An aromatic residue in a loop, a phenylalanine, was the landmark of this site on a lipoprotein from Pseudomonadota. The binder was a nanobody. All structures and effects on binding described here came from computation, and none from measurement.

Target sequence: MKTFAFLAIVVGTSLASCTSGQTKGPIYSGEYFYNFENAIFTPDDKEEDWCLSGLSMQKAELPAKDASGPWGTSHVLVRGKLGPRGSFGGLGRCKHVLAVTEIIEITNMRGQGE

Starting nanobody: QVQLQESGGGLVQAGGSLRLSCAASGSLSSFDKLGWYRQAPGKQRELVAVIYNGKTIYADSVKGRFTISRDNAKNTVYLQMDSLRPEDTAVYYCNARDKEFPSIFYWGQGTQVTVSS

Here is the predicted structure of the unmutated complex.
Amino acid sequence: MKTFAFLAIVVGTSLASCTSGQTKGPIYSGEYFYNFENAIFTPDDKEEDWCLSGLSMQKAELPAKDASGPWGTSHVLVRGKLGPRGSFGGLGRCKHVLAVTEIIEITNMRGQGE
Amino acid sequence: QVQLQESGGGLVQAGGSLRLSCAASGSLSSFDKLGWYRQAPGKQRELVAVIYNGKTIYADSVKGRFTISRDNAKNTVYLQMDSLRPEDTAVYYCNARDKEFPSIFYWGQGTQVTVSS
Repeated sequence: MKTFAFLAIVVGTSLASCTSGQTKGPIYSGEYFYNFENAIFTPDDKEEDWCLSGLSMQKAELPAKDASGPWGTSHVLVRGKLGPRGSFGGLGRCKHVLAVTEIIEITNMRGQGE
Repeated sequence: QVQLQESGGGLVQAGGSLRLSCAASGSLSSFDKLGWYRQAPGKQRELVAVIYNGKTIYADSVKGRFTISRDNAKNTVYLQMDSLRPEDTAVYYCNARDKEFPSIFYWGQGTQVTVSS
């Protein structure tokens, strides 16, 4: 169900004060960890991991500069839809899948050994 | 269900060349990271070369000798390996990351490369 086409709001002009019609939706902040086998989001207010879908996360990743490959962390603010709680990803590591629709902010980008 | 299959490994004399191929069962455009890794006996798996974010990156030990490339029409990633050395002996793995599901990674089963002195 990865293509939940959010028919956002065919909300008429009576809602000119637009709401969640475009790519709007809940906002999540957390740490994004990535390496050659993982791409994991850990929300700031929880001690659990979420898997990601919906968008490429390359914008939140440092360019690969050496043979250790592109891995690191960043703090991200994303808009997305959180799927139901379950067991996802390799070894069931993720408790949810967050279907990202927008990357709002990226900060604190760090690579290996930083 | 994407599958990656490596081929082209074998035995070669030092100074020789091999070309590895990694055939994907689907379009390469569905990946945002494509790479070759290797694992030598008694060592940890290491990155050899990657196509990532429009750029190619190589391990220092292979720069100038190895070339990664892709053929989108054939859904195949290549590793051209020239001036081979005994220390290049390893199992070589193809790897790709799903663009739309960044938490999904695909690996091939590996192909053995043995470089004799």

Numbering is sequential along each chain and follows no antibody scheme. The landmark, target Phe36, lay against the nanobody's Tyr37, Phe105 and Trp107. The binder's CDR3 loop ran along target residues Cys51 to Met57, while its Arg45 and Arg97 formed salt bridges with target Glu37 and Glu61, respectively. Each step mutated the running best, initially this nanobody, and was compared with it.

## Step 1: Positions 52 and 53

In CDR2, the mutations were tyrosine 52 to tryptophan and asparagine 53 to serine. Tyr52 had rested against target Gln58 and Pro70 and hydrogen-bonded to Glu61, whereas Asn53 only grazed Gln58. The pair was predicted to impair binding and was dropped. No reliable pose emerged, though losing the tyrosine hydroxyl may have cost the bond to Glu61.

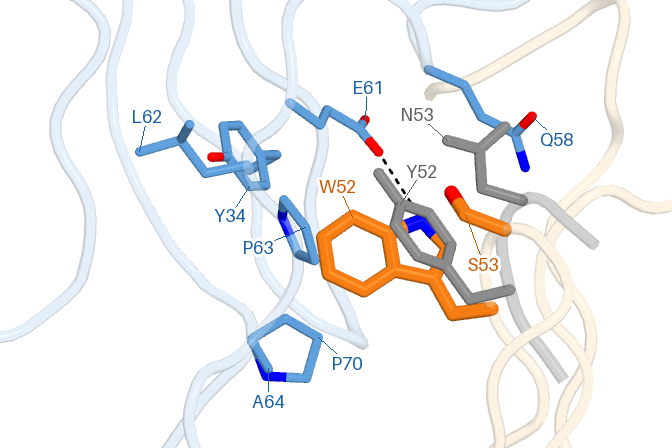
Tyrosine 52 to tryptophan and asparagine 53 to serine near target Gln58, Glu61 and Pro70, with old side chains gray, new ones orange and target residues blue. These views use one predicted model apiece and draw its polar contacts as dashes; the text follows the consensus of the predictions, so the two can differ.

## Step 2: Positions 102 and 105

This step changed proline 102 to histidine and phenylalanine 105 to tyrosine in CDR3. The proline had touched target Leu52, Ser53 and Met57, and the phenylalanine target Phe36, Glu37 and Asn38. Predicted binding was severely impaired, so neither was kept. The variant could not be placed with confidence. Proline's rigid ring may have shaped the loop, but either mutation could have been responsible.

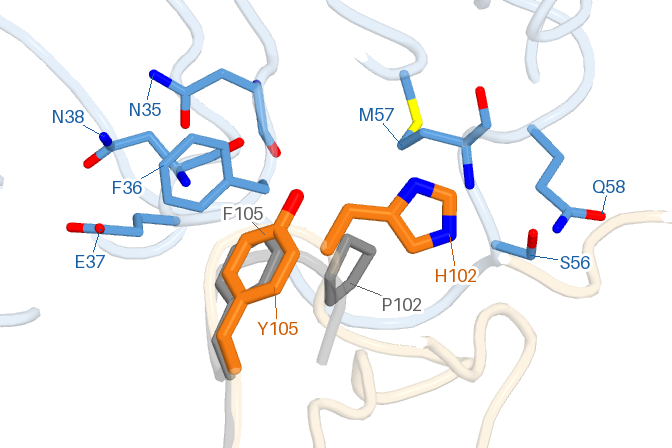
Proline 102 to histidine and phenylalanine 105 to tyrosine, overlaid on the earlier pose near target Phe36 and Met57.

## Step 3: Positions 32 and 105

Aspartate 32 to glutamate, in CDR1, accompanied phenylalanine 105 to tyrosine. Asp32 had hydrogen-bonded with target Ser56 and Gln58, while Phe105 lay along the Phe36 loop. The combination was predicted to impair binding greatly and was discarded. Without a dependable pose, the longer acid could not be told apart from the added hydroxyl as the cause.

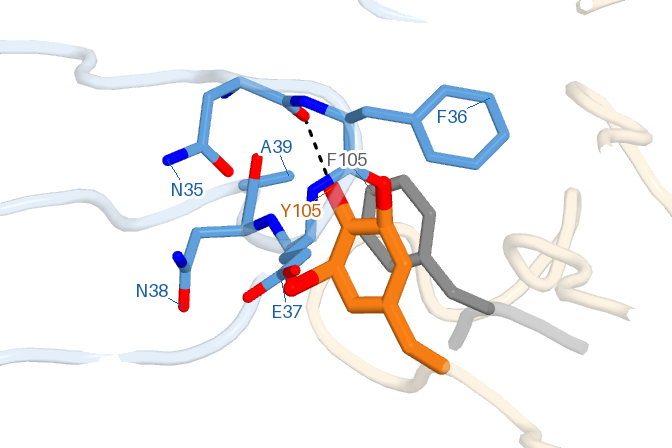
Phenylalanine 105 to tyrosine beside target Phe36, Glu37 and Asn38.

## Step 4: Positions 103 and 105

Next came serine 103 to tyrosine with phenylalanine 105 to tyrosine. Ser103 had hydrogen-bonded to the backbone of target Ala39 and Leu52 and touched Cys51, while Phe105 covered the Phe36 loop. A large impairment of binding was predicted, and the running best stood. The new contacts were uncertain, but a ring may have been too bulky for the serine's place.

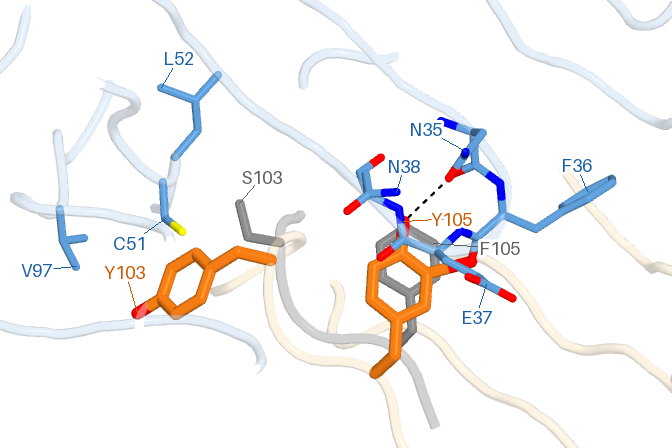
Serine 103 to tyrosine and phenylalanine 105 to tyrosine near target Phe36, Cys51 and Leu52.

## Step 5: Positions 32 and 57

The mutations were aspartate 32 to glutamine and, in CDR2, isoleucine 57 to methionine. Asp32 had engaged target Ser56 and Gln58, and Ile57 target Ala64 and Asp66. Together they were predicted to impair binding sharply and were set aside. No trustworthy pose showed whether the lost charge, the added length or the flexible methionine mattered.

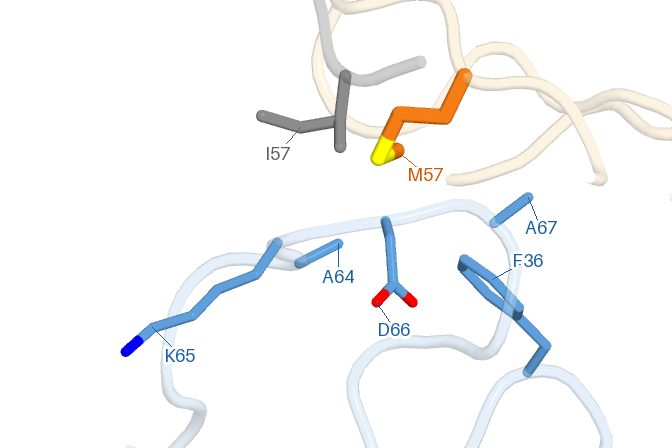
Isoleucine 57 to methionine near target Ala64 and Asp66.

## Step 6: Position 103

Serine 103 to leucine, alone, replaced the residue bonded to the backbone of target Ala39 and Leu52. It was predicted to impair binding strongly and was rejected. Although the pose was unresolved, leucine's side chain cannot form hydrogen bonds and probably crowded the target backbone.

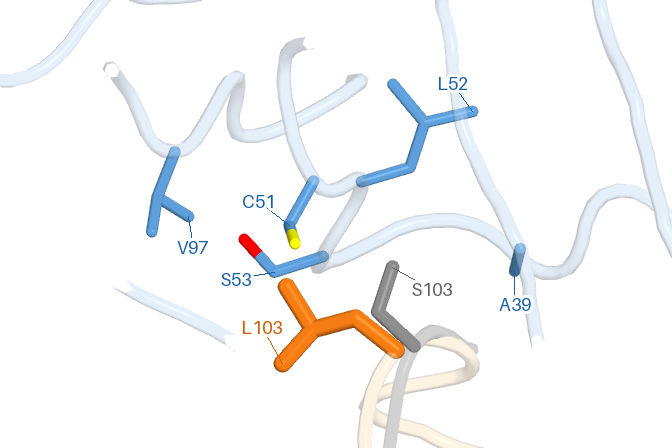
Serine 103 to leucine beside target Ala39, Cys51 and Leu52.

## Step 7: Position 103

Serine 103 to histidine put a polar ring where the serine had met target Ala39, Cys51 and Leu52. Binding was predicted to be impaired, so serine stayed. Again there was no reliable pose. Polarity alone was apparently insufficient, suggesting that serine's small size also counted.

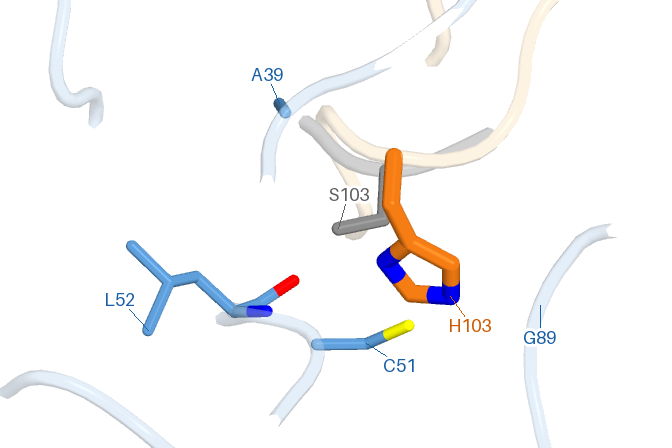
Serine 103 to histidine beside target Ala39, Cys51 and Leu52.

## Step 8: Positions 52 and 53

Tyrosine 52 to leucine came with asparagine 53 to aspartate. The tyrosine had contacted target Gln58, Glu61 and Pro70, and the asparagine had brushed Gln58. Modelled binding was heavily impaired, and both were dropped. No convincing pose resulted. The missing phenol ring and a new negative charge near Glu61 were both plausible causes.

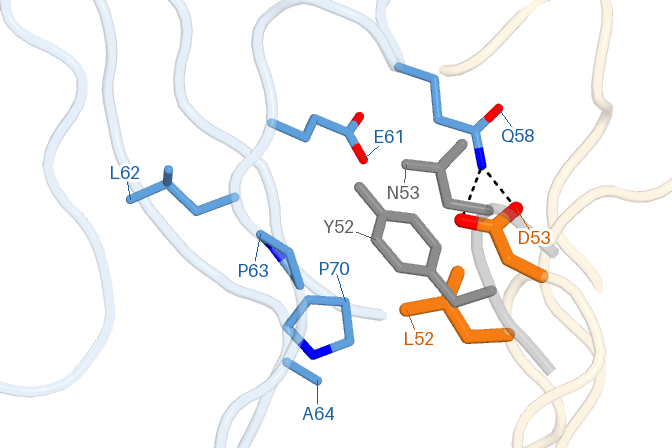
Tyrosine 52 to leucine and asparagine 53 to aspartate near target Gln58, Glu61 and Pro70.

## Step 9: Positions 32 and 52

Aspartate 32 to glutamate and tyrosine 52 to arginine altered two neighbours of target Gln58, hydrogen-bonded to Ser56 and Glu61, respectively. This pair was predicted to impair binding greatly and was not retained. Arginine could in principle have paired with Glu61, but no credible pose supported that.

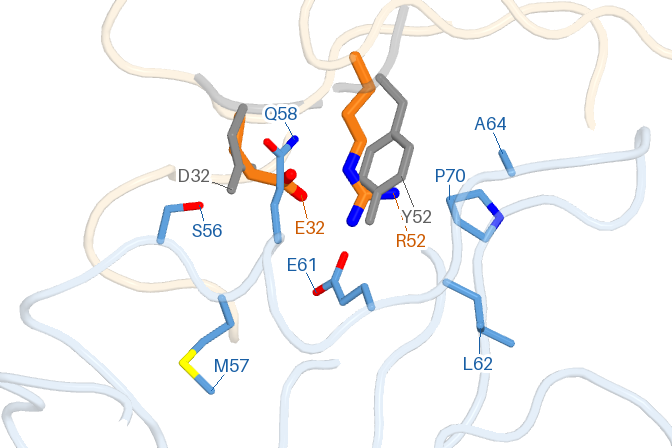
Aspartate 32 to glutamate and tyrosine 52 to arginine, overlaid on the earlier pose near target Ser56, Gln58 and Glu61.

## Step 10: Position 104

Isoleucine 104 to leucine changed a CDR3 residue with no consistent target contact. The mutation was predicted to improve binding and entered the running best. Leu104 made no lasting contact either, but binder Phe101 now reached target Leu52, and Pro102 reached target Ser56. Moving the side chain's branch away from the backbone may have let the loop settle closer.

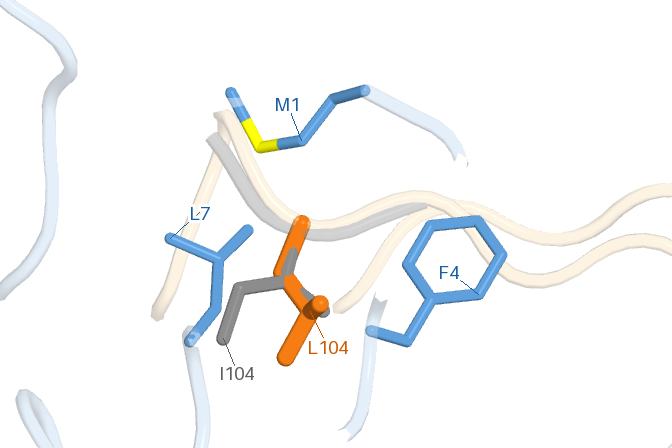
Isoleucine 104 to leucine, with the old binder overlaid on the new pose, near target Met1, Phe4 and Leu7.

## Step 11: Positions 101 and 103

Phenylalanine 101 to tryptophan was combined with serine 103 to leucine. Phe101 had leaned on target Leu52 and Ser53, while Ser103 bonded to the backbone of Ala39 and Leu52. The pair was predicted to impair binding severely and was discarded. Its pose was indeterminate. Leu103 had been damaging alone, so the tryptophan could not be judged.

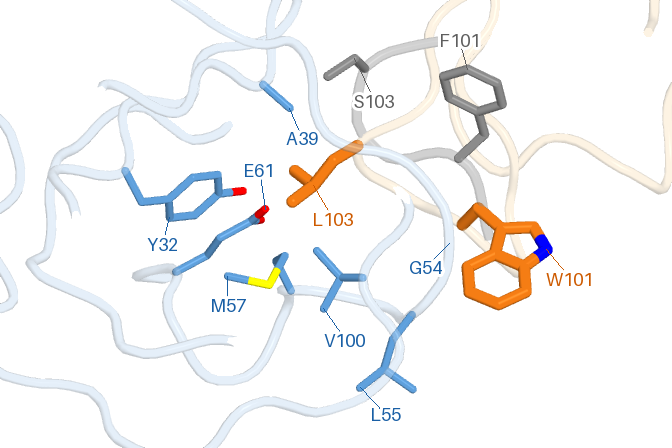
Phenylalanine 101 to tryptophan and serine 103 to leucine, with target Ala39, Gly54 and Met57.

## Step 12: Position 101

Phenylalanine 101 to asparagine removed the ring lying against target Leu52 and Ser53. Predicted binding was essentially unchanged, and the running best kept Phe101. Asn101 still touched Ser53, although binder Arg45 lost its salt bridge to target Glu37 and Pro102 its contact with target Ser56. The ring therefore seemed dispensable.

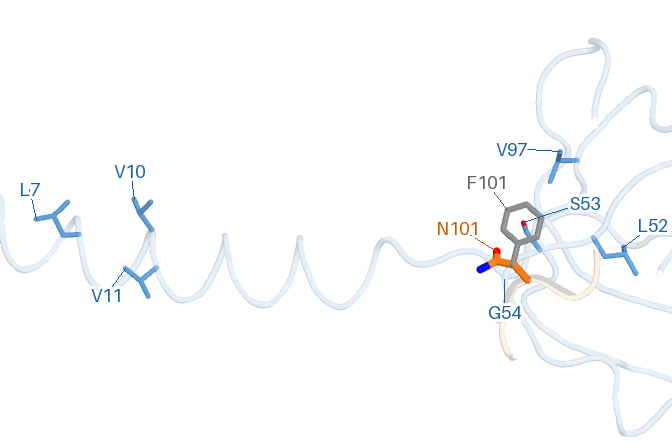
Phenylalanine 101 to asparagine near target Leu52, Ser53 and Gly54.

## Step 13: Positions 30 and 57

Serine 30 to aspartate, in CDR1, was paired with isoleucine 57 to tryptophan. Ser30 had no persistent contact, and Ile57 by now touched only target Ala64. The pair was predicted to improve binding greatly, and both mutations were carried forward.

Asp30 found no stable partner, but Trp57 lay against target Gly69, Pro70 and Trp71. A broad indole plausibly suited the exposed backbone of glycine and the rings of proline and tryptophan. Binder Tyr37 also gained a hydrogen bond to the backbone of target Phe36 and a contact with Glu37, while binder Asp32 and Lys99 lost their hydrogen bonds to target Ser56. This step alone could not apportion the credit.

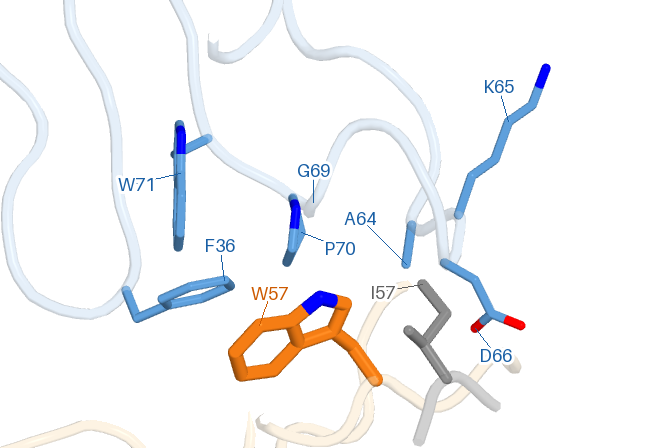
Isoleucine 57 to tryptophan near target Ala64, Gly69, Pro70 and Trp71.

## Step 14: Position 100

Glutamate 100 to tyrosine changed a CDR3 residue whose backbone hydrogen-bonded to that of target Gly54. The mutation was predicted to leave binding about the same and was not adopted. Tyr100 kept the bond and added a contact with target Ser56. The position was probably tolerant because its main chain did the work.

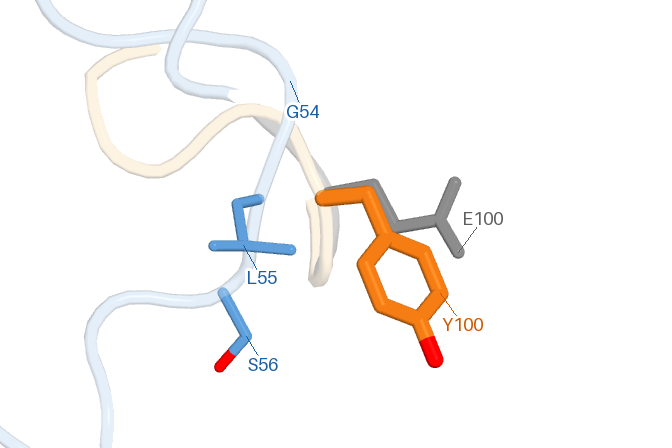
Glutamate 100 to tyrosine beside target Gly54, Leu55 and Ser56.

## Step 15: Position 57

Tryptophan 57 to isoleucine withdrew the indole from target Gly69, Pro70 and Trp71 while leaving Asp30 in place. It was predicted to impair binding strongly, so tryptophan stayed. Ile57 reached only target Ala64. Binder Tyr37 lost the interactions gained in step 13, Leu47 shifted from target Phe36 to Ala67, and Trp107 regained Phe36. By isolating position 57, this reversal pointed to tryptophan as the main source of the earlier gain.

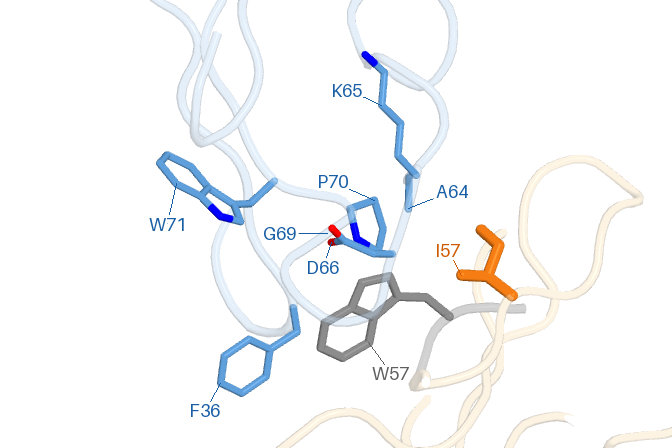
Tryptophan 57 to isoleucine near target Ala64, Gly69, Pro70 and Trp71.

## Step 16: Position 105

Phenylalanine 105 to arginine replaced the ring resting on target Phe36, Glu37 and Asn38. Predicted binding was greatly impaired, and the mutation was rejected. No dependable pose emerged. Any attraction to Glu37 apparently failed to compensate for the lost aromatic packing.

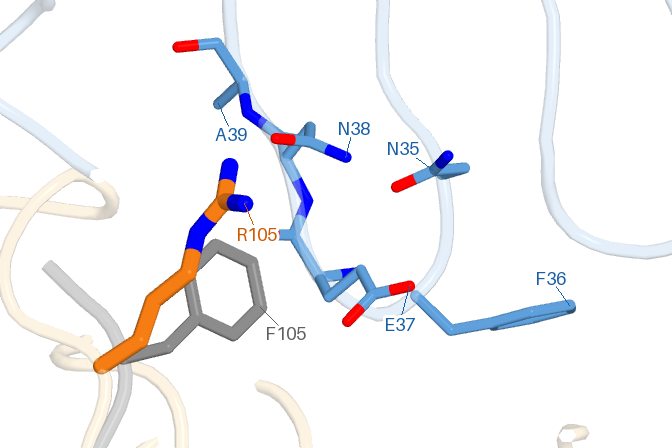
Phenylalanine 105 to arginine, overlaid on the earlier pose beside target Phe36, Glu37 and Asn38.

## What the predictions favored

The overall best design carried serine 30 to aspartate, isoleucine 57 to tryptophan and isoleucine 104 to leucine. It was predicted to bind far better than the start, with moderate confidence in the modelled interface.

Final nanobody: QVQLQESGGGLVQAGGSLRLSCAASGSLSDFDKLGWYRQAPGKQRELVAVIYNGKTWYADSVKGRFTISRDNAKNTVYLQMDSLRPEDTAVYYCNARDKEFPSLFYWGQGTQVTVSS

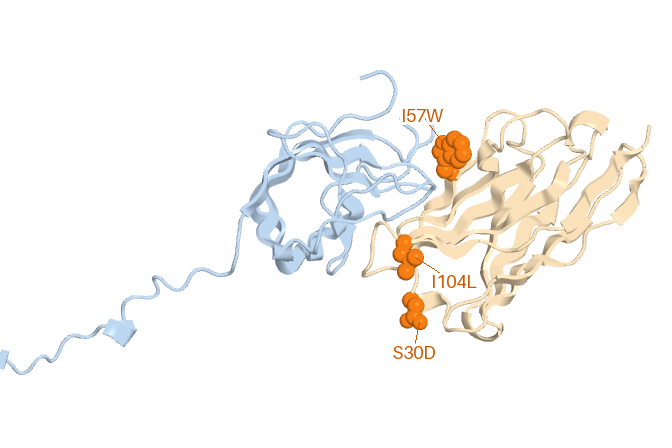
The final complex, with the target pale blue, the binder pale orange and side chains differing from the start as orange spheres.

The predictions favored a large aromatic at binder position 57, facing target Gly69 to Trp71, and a small hydrogen-bonding serine at 103, against the backbone of target Ala39 and Leu52. They also favored phenylalanine at 105, against the target's Phe36 loop, and leucine over isoleucine at 104, probably for loop shape. Binder Asp32, Tyr52 and Pro102 seemed worth preserving, although they were changed only in pairs. In the final model, binder Arg45 paired with target Glu37, and Lys33 and Arg97 with target Glu61.

Positions 100 and 101 each tolerated a substitution, and Asp30 had no demonstrated role. The predictions argued most clearly against bulk at 103, arginine at 105 and a return to isoleucine at 57. Tyrosine at 105 was also suspect, since every pair containing it was predicted to bind far worse.